# Nanobody substitutions against a carrier domain-containing protein

The target is a carrier domain-containing protein from Paenibacillaceae.

Target sequence: MIQLTKEQEIMGFLRKTIANLTENPALEQELEDDQLIQQAGMDSVRIIKLIVEIELNYEIAFDDDELLTENFATLKVIGEQINQKLGVSL

Starting nanobody, numbered sequentially along the chain: EVQLVESGGGLVQAGGSLGLSCSASGLTSSIILLGWYRQAPGKQREFVARILLGIYIRYADTVKGRFTISRDNAKNTVYLQMNSLKPEDTAVYYCSSISTSFRRYWGQGTLVTVSS

Structure prediction before any mutation:
Amino acid sequence: MIQLTKEQEIMGFLRKTIANLTENPALEQELEDDQLIQQAGMDSVRIIKLIVEIELNYEIAFDDDELLTENFATLKVIGEQINQKLGVSL
Amino acid sequence: EVQLVESGGGLVQAGGSLGLSCSASGLTSSIILLGWYRQAPGKQREFVARILLGIYIRYADTVKGRFTISRDNAKNTVYLQMNSLKPEDTAVYYCSSISTSFRRYWGQGTLVTVSS
Repeated sequence: MIQLTKEQEIMGFLRKTIANLTENPALEQELEDDQLIQQAGMDSVRIIKLIVEIELNYEIAFDDDELLTENFATLKVIGEQINQKLGVSL
Repeated sequence: EVQLVESGGGLVQAGGSLGLSCSASGLTSSIILLGWYRQAPGKQREFVARILLGIYIRYADTVKGRFTISRDNAKNTVYLQMNSLKPEDTAVYYCSSISTSFRRYWGQGTLVTVSS
């Protein structure tokens, strides 16, 4: 059993969730951290579903002002949003 | 592209209940979020409750356990049942939506006054 950093665990969760939402298992490994997820099959509805999964899994809430496409454009940016909410939530 | 119309506001005594409704029209198939905000005189508009994708609900801490949001998907209508009302709930209540383009729409607002 490998000990993962918090950020590695977040990225793993995001990759798995996006692969499931797009029904494309290859994306779990092939999606790059700085790749636009909209170009990988994440339309607006799927992005909102991802946001809900994030909120449930991490017990955080995004304010409606934060529901902007640029805040969820790449895995890297999404990870930054999650880290920011976890710090603010605590 | 989306029009929102609230109704149901009025005067109610503290401890009472009031139900609000919001009808959505226009390009309603694009709606991914419907919610309620409120603005008291001289204060910033604040979040009250929302439904995401018709099923995922969240409430502001100040209203949890007292307010209930629900949606009738067939009528493109969202409801806010407000129970155990307090004078600090006095505000103009706004319906809001977010579309698949992440564009936000607002209704005209409906006034709720809670007298002590």

All structures and binding effects described here are computed, and none has been measured.

## The CDR loops and the target surface

The first step, L33P+L52N+R58T, is predicted to weaken binding. It places a proline in the binder's CDR1 and small polar side chains in CDR2. Neither the starting nanobody nor the variant can be placed reliably on the target, so contacts cannot explain the difference. The starting design remains the parent, the best design so far, on which the next step is built.

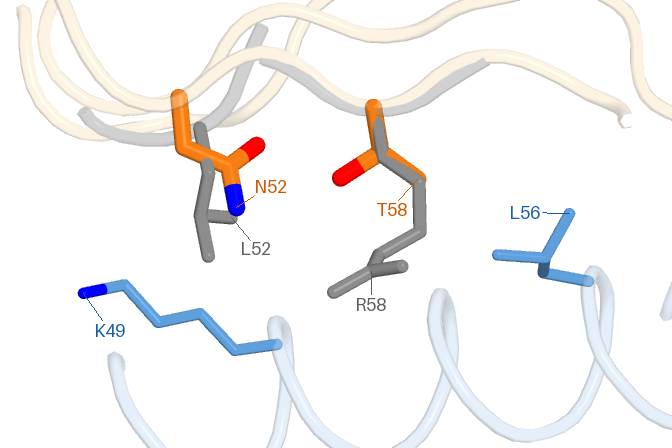
R58T and L52N with target K49 and L56, the old binder laid onto the new pose, with old side chains gray, new ones orange and target residues blue. These views use one predicted model apiece and draw its polar contacts as dashes; the text counts only contacts that most of the models share.

With L52T+G54D+R104L, predicted binding is stronger, and the variant becomes the parent. A defined binding mode now emerges. In CDR3, L104 lies against target D64 and D65; in CDR2, T52 grazes target I48 and V52, while D54 has no lasting contact. Losing an arginine beside aspartates might seem costly, but leucine may fit that surface better. The gain cannot be assigned to any single substitution.

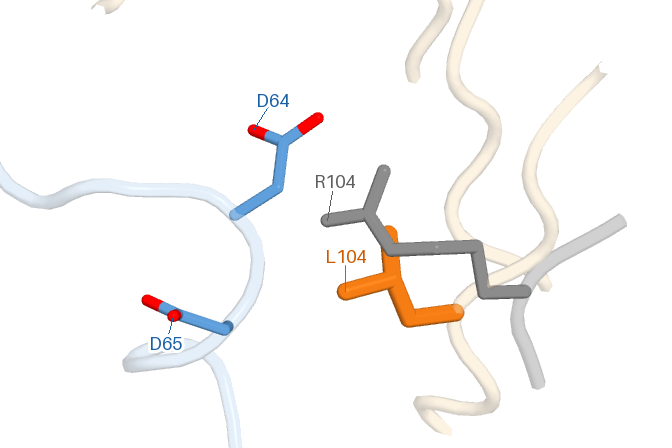
R104L with target D64 and D65.

T52I+D54L+F102L+L104K is predicted to be damaging. In the parent, F102 of CDR3 covers a largely hydrophobic target patch formed by S44, I47, I48, L67, L68 and T69. Leucine offers that patch less surface, and lysine returns a positive charge to binder position 104. Either could contribute, as could the CDR2 changes, but the variant has no dependable pose to inspect.

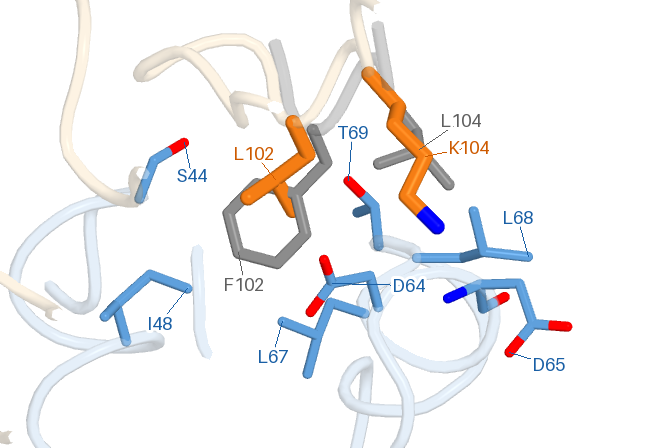
F102L and L104K with target S44, I48, D64, D65, L67, L68 and T69.

## CDR2 and the residues facing target D64

Predicted binding is much weaker after T52W+Y56Q+I98N+L104K. The parent's Y56 rests on V52 in a target helix, and its I98, in CDR3, meets target D64 and L67. Both become amides, the small T52 becomes a bulky tryptophan, and the binding mode is no longer defined. Lost packing and crowding against the helix are plausible causes, though inseparable from the lysine at 104.

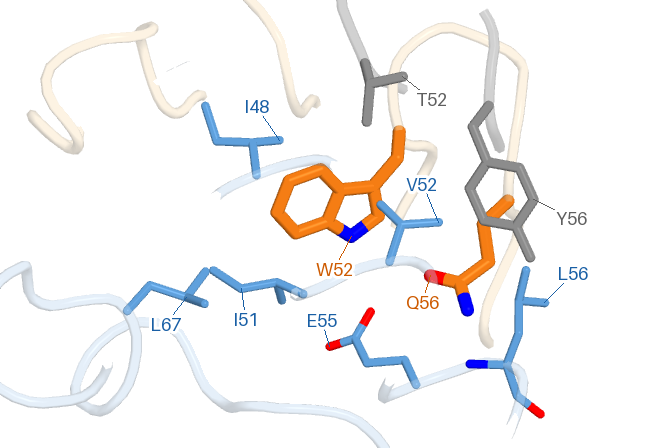
T52W and Y56Q with target I48, I51, V52, E55, L56 and L67.

The next step, I32R+Y56L+S96A, is predicted to weaken binding severely. It puts a charge where I32 of CDR1 meets the hydrophobic target I48, removes the ring lying on target V52, and deletes the hydroxyl through which S96 of CDR3 hydrogen-bonds to target D64. Any of these might explain why the variant cannot be positioned with confidence.

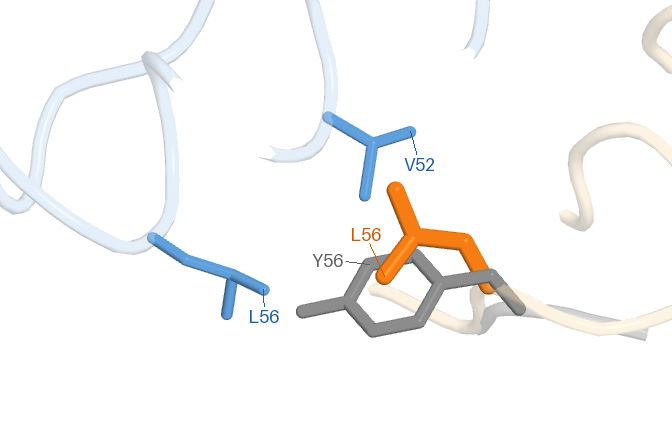
Y56L with target V52 and L56, the variant laid onto the parent's pose.

R50K+Y56F+S96P+S101L is predicted to be highly damaging. In the parent, R50 of CDR2 forms salt bridges with target E55 and D64 and a hydrogen bond to the backbone of target F62. Lysine keeps the charge but lacks arginine's broad hydrogen-bonding group. Binder positions 56 and 96 lose their hydroxyls, and proline may distort CDR3, whereas S101 has no stable contact to lose. No reliable pose remains to distinguish these effects.

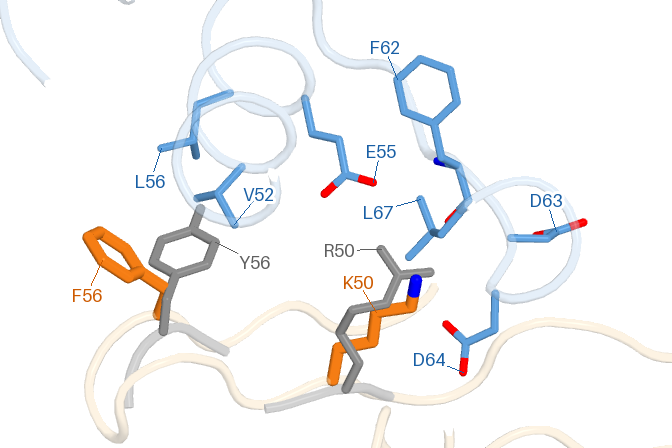
R50K and Y56F with target V52, E55, L56, F62, D63, D64 and L67, the variant laid onto the parent's pose.

The combination I31L+I57K+I98V is predicted to be advantageous and is carried forward. Binder positions 31 in CDR1 and 57 in CDR2 make no persistent contact before or after. The shorter V98 still meets target D64 but no longer reaches L67. These contacts do not explain the improvement, which might arise indirectly through loop shape.

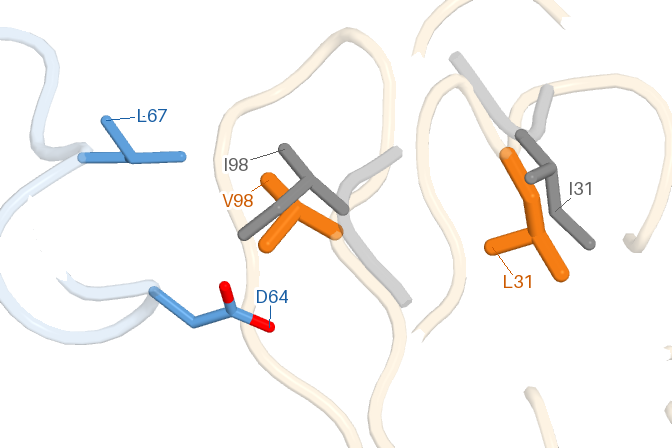
I98V and I31L with target D64 and L67.

For L53F+Y56N+S96R, predicted binding is far weaker. The parent's L53, in CDR2, lies against target I48 and K49, close to where Y56 meets target V52. The step enlarges the first side chain, shrinks the second and leaves the pose uncertain. An arginine at binder position 96 could in principle pair with target D64, but it may be too long for a site where serine already reaches that aspartate.

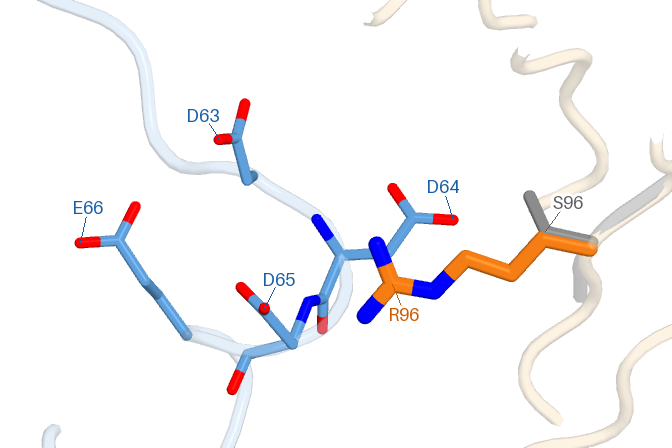
S96R with target D63, D64, D65 and E66, the variant laid onto the parent's pose.

## The surface around target I48

I32L alone is predicted to strengthen binding, and it joins the parent. Isoleucine at this CDR1 position meets only target I48, while leucine extends across S44, V45 and I48. The two side chains are isomers, so the benefit probably comes from shape: branching farther from the backbone appears to suit this end of the target helix. The gain comes even though binder F102 loses its contact with I48.

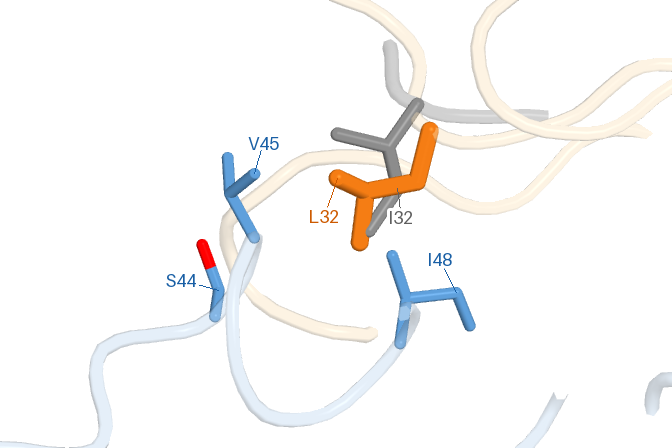
I32L with target S44, V45 and I48.

L33K+Y56N+T100S+L104N is predicted to be damaging. The parent's L33 only brushes target I48, D64 and L67, whereas K33 packs against the last two, forms a salt bridge with D64 and hydrogen-bonds to the backbone of target F62. Binder R50 loses those same polar interactions, so the lysine seems merely to take over its partners. Elsewhere, N56 stays on target V52 but T52 leaves it, N104 gives up target D65, and CDR3 position 100 loses its backbone hydrogen bond to target S44. A new salt bridge therefore has to be weighed against what disappears around it.

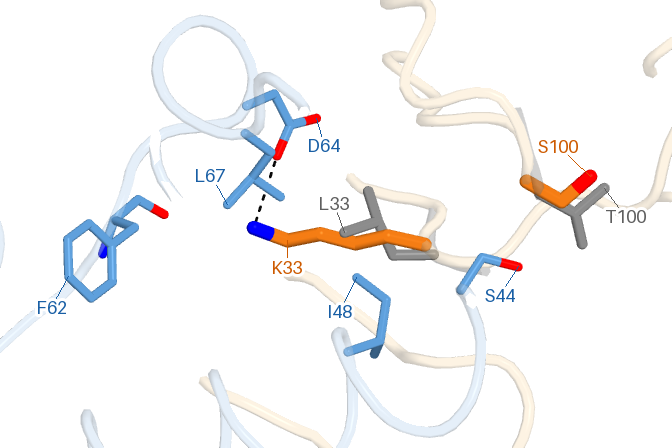
L33K and T100S with target S44, I48, F62, D64 and L67.

With F102L as the only substitution, predicted binding is weaker. The parent's phenylalanine spans target S44, I47 and L67; leucine keeps S44 and gains I48 but loses I47 and L67. Binder L32 also separates from target V45, and V98 from target D64. Hydrophobicity alone thus seems insufficient here, and the ring probably supplies the breadth to join the target helix to the neighboring loop.

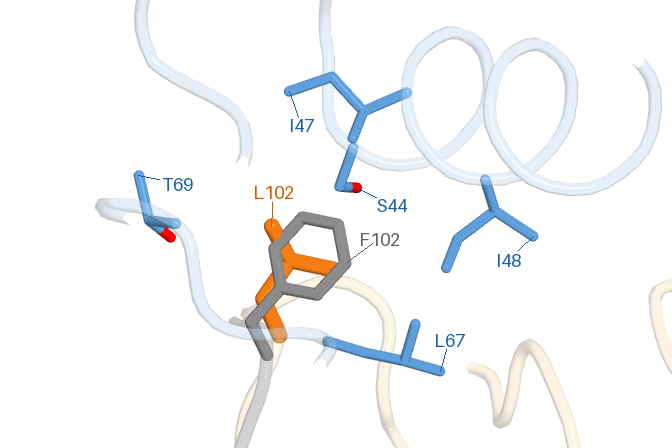
F102L with target S44, I47, I48, L67 and T69.

L33P+L53R+Y56Q is predicted to weaken binding greatly. In this parent, L53 covers target V45, I48 and K49, where an arginine would face hydrophobic side chains and a like charge. Proline may bend CDR1 immediately beside L32, and glutamine replaces the ring on target V52. These explanations remain tentative because the variant settles into no clear binding mode.

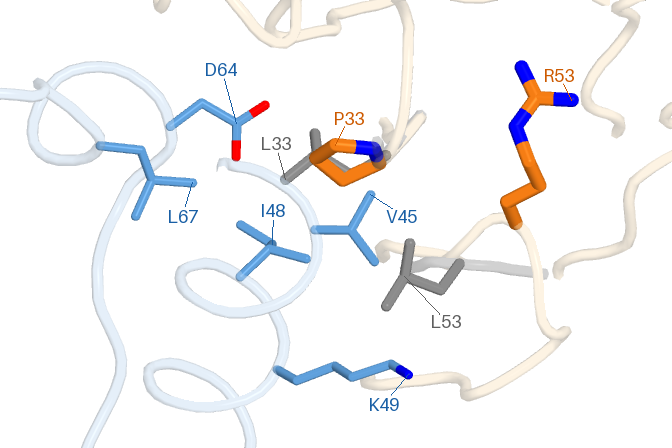
L53R and L33P with target V45, I48, K49, D64 and L67, the variant laid onto the parent's pose.

## Along the target helix from S44 to L56

Y56L on its own is predicted to be severely damaging. Exchanging the tyrosine on target V52 for leucine is enough to lose the defined pose, although leucine is ordinarily a reasonable partner for valine. This CDR2 position may need a flat ring, a polar group or both. The substitution could also account for the earlier result with I32R+Y56L+S96A, which leaves the costs of those companions unknown.

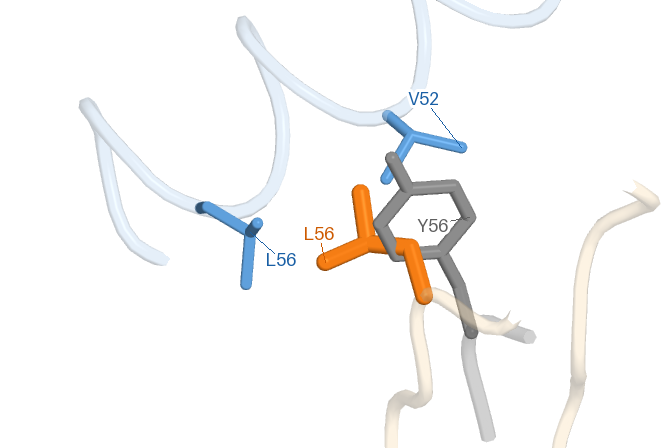
Y56L with target V52 and L56.

S30I+L34M+Y56H+S99D is predicted to strengthen binding and becomes the parent. H56 retains a polar aromatic ring and contacts target L56 as well as V52. Positions 30 and 34 in CDR1 and 99 in CDR3 have no steady partner in either design.

The surrounding contacts also shift. Binder L33 and F102 now pack against target I48, and R58 hydrogen-bonds to the backbone of target F62. In exchange, R50 loses its salt bridge to target D64, T52 leaves target V52, and L53 leaves I48. Histidine is the most direct candidate for the gain, but its effect is not isolated.

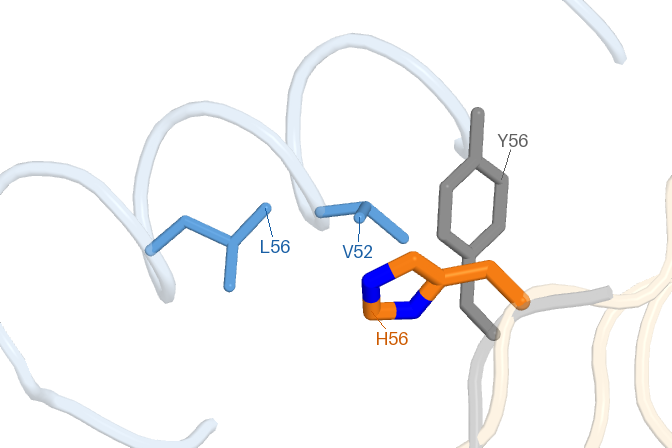
Y56H with target V52 and L56.

After H56Y+S96Y+T100N, predicted binding is weaker. The restored Y56 reaches target V52 but not L56. Binder Y96 keeps the hydrogen bond to target D64 and also packs against it, yet V98 loses D64 and L104 loses both D64 and D65, which suggests that the large ring displaces its neighbors. A backbone hydrogen bond from N100 to target S44 and the return of the R50 salt bridge to D64 do not compensate.

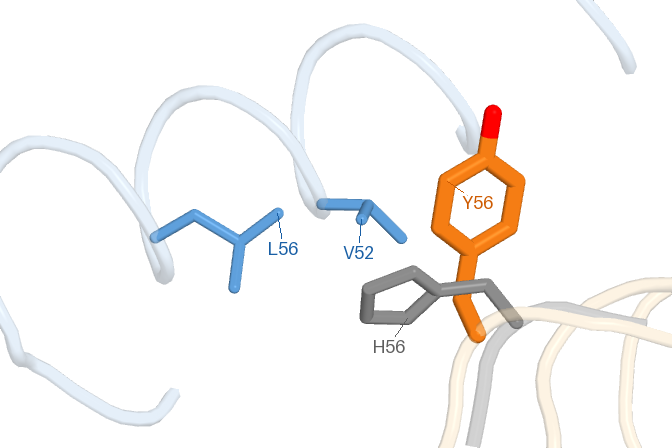
H56Y with target V52 and L56.

S29Y+T100G+R103N is predicted to be tolerated, with essentially unchanged binding, and the parent is retained. Binder positions 29 in CDR1 and 103 in CDR3 make no lasting contact in either form. G100 hydrogen-bonds through its backbone to target S44, which threonine only skims, while F102 loses target T69. These changes may offset each other, and a side chain at position 100 appears dispensable.

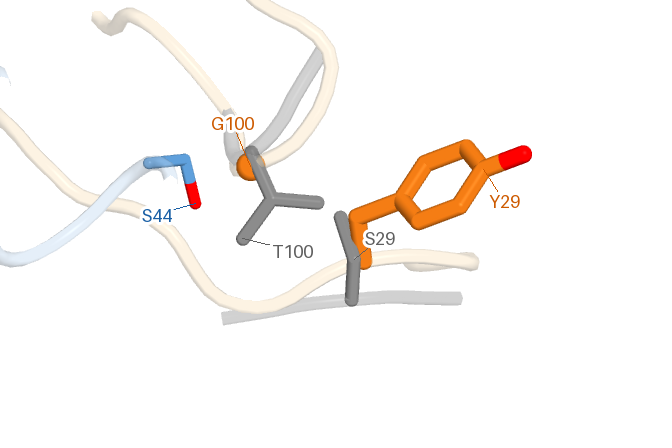
T100G and S29Y with target S44.

## The interface as a whole

The best design combines L52T+G54D+R104L, I31L+I57K+I98V, I32L and S30I+L34M+Y56H+S99D. Its predicted binding is far stronger than that of the starting nanobody, and its interface is modelled with moderate confidence.

Final sequence: EVQLVESGGGLVQAGGSLGLSCSASGLTSILLLMGWYRQAPGKQREFVARITLDIHKRYADTVKGRFTISRDNAKNTVYLQMNSLKPEDTAVYYCSSVDTSFRLYWGQGTLVTVSS

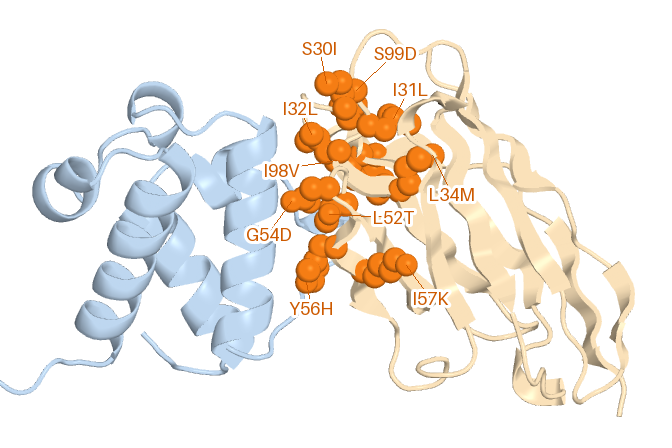
The whole final complex, with the target pale blue, the binder pale orange and side chains that differ from the start as orange spheres.

The predictions favor a binder that covers the target's hydrophobic helix face with closely fitting side chains. The clearest evidence comes from single substitutions: leucine is preferred to isoleucine at binder position 32, over target S44, V45 and I48, and phenylalanine to leucine at 102, beside target I47. Binder L33 and T52 complete the packing on I48. Farther along the helix, position 56 favors a polar ring, with histidine meeting target V52 and L56 in the best design.

The target's acidic residues are met by a mixture of polar bonds and packing. Binder R50 pairs with target E55, R58 bonds to the backbone of target F62, and the small S96 hydrogen-bonds to target D64. Framework Y37, together with V98 and L104, packs around that aspartate, and L104 also reaches D65. These preferences are less certain because none is tested alone.

The predictions argue most directly against leucine at binder positions 56 and 102. With the caution due to combined substitutions, they also disfavor positive charges at 32, 33, 53 and 104, proline at 33 or 96, and bulky residues at 96. In particular, they favor preserving the packing around target D64 over adding further charged partners for it.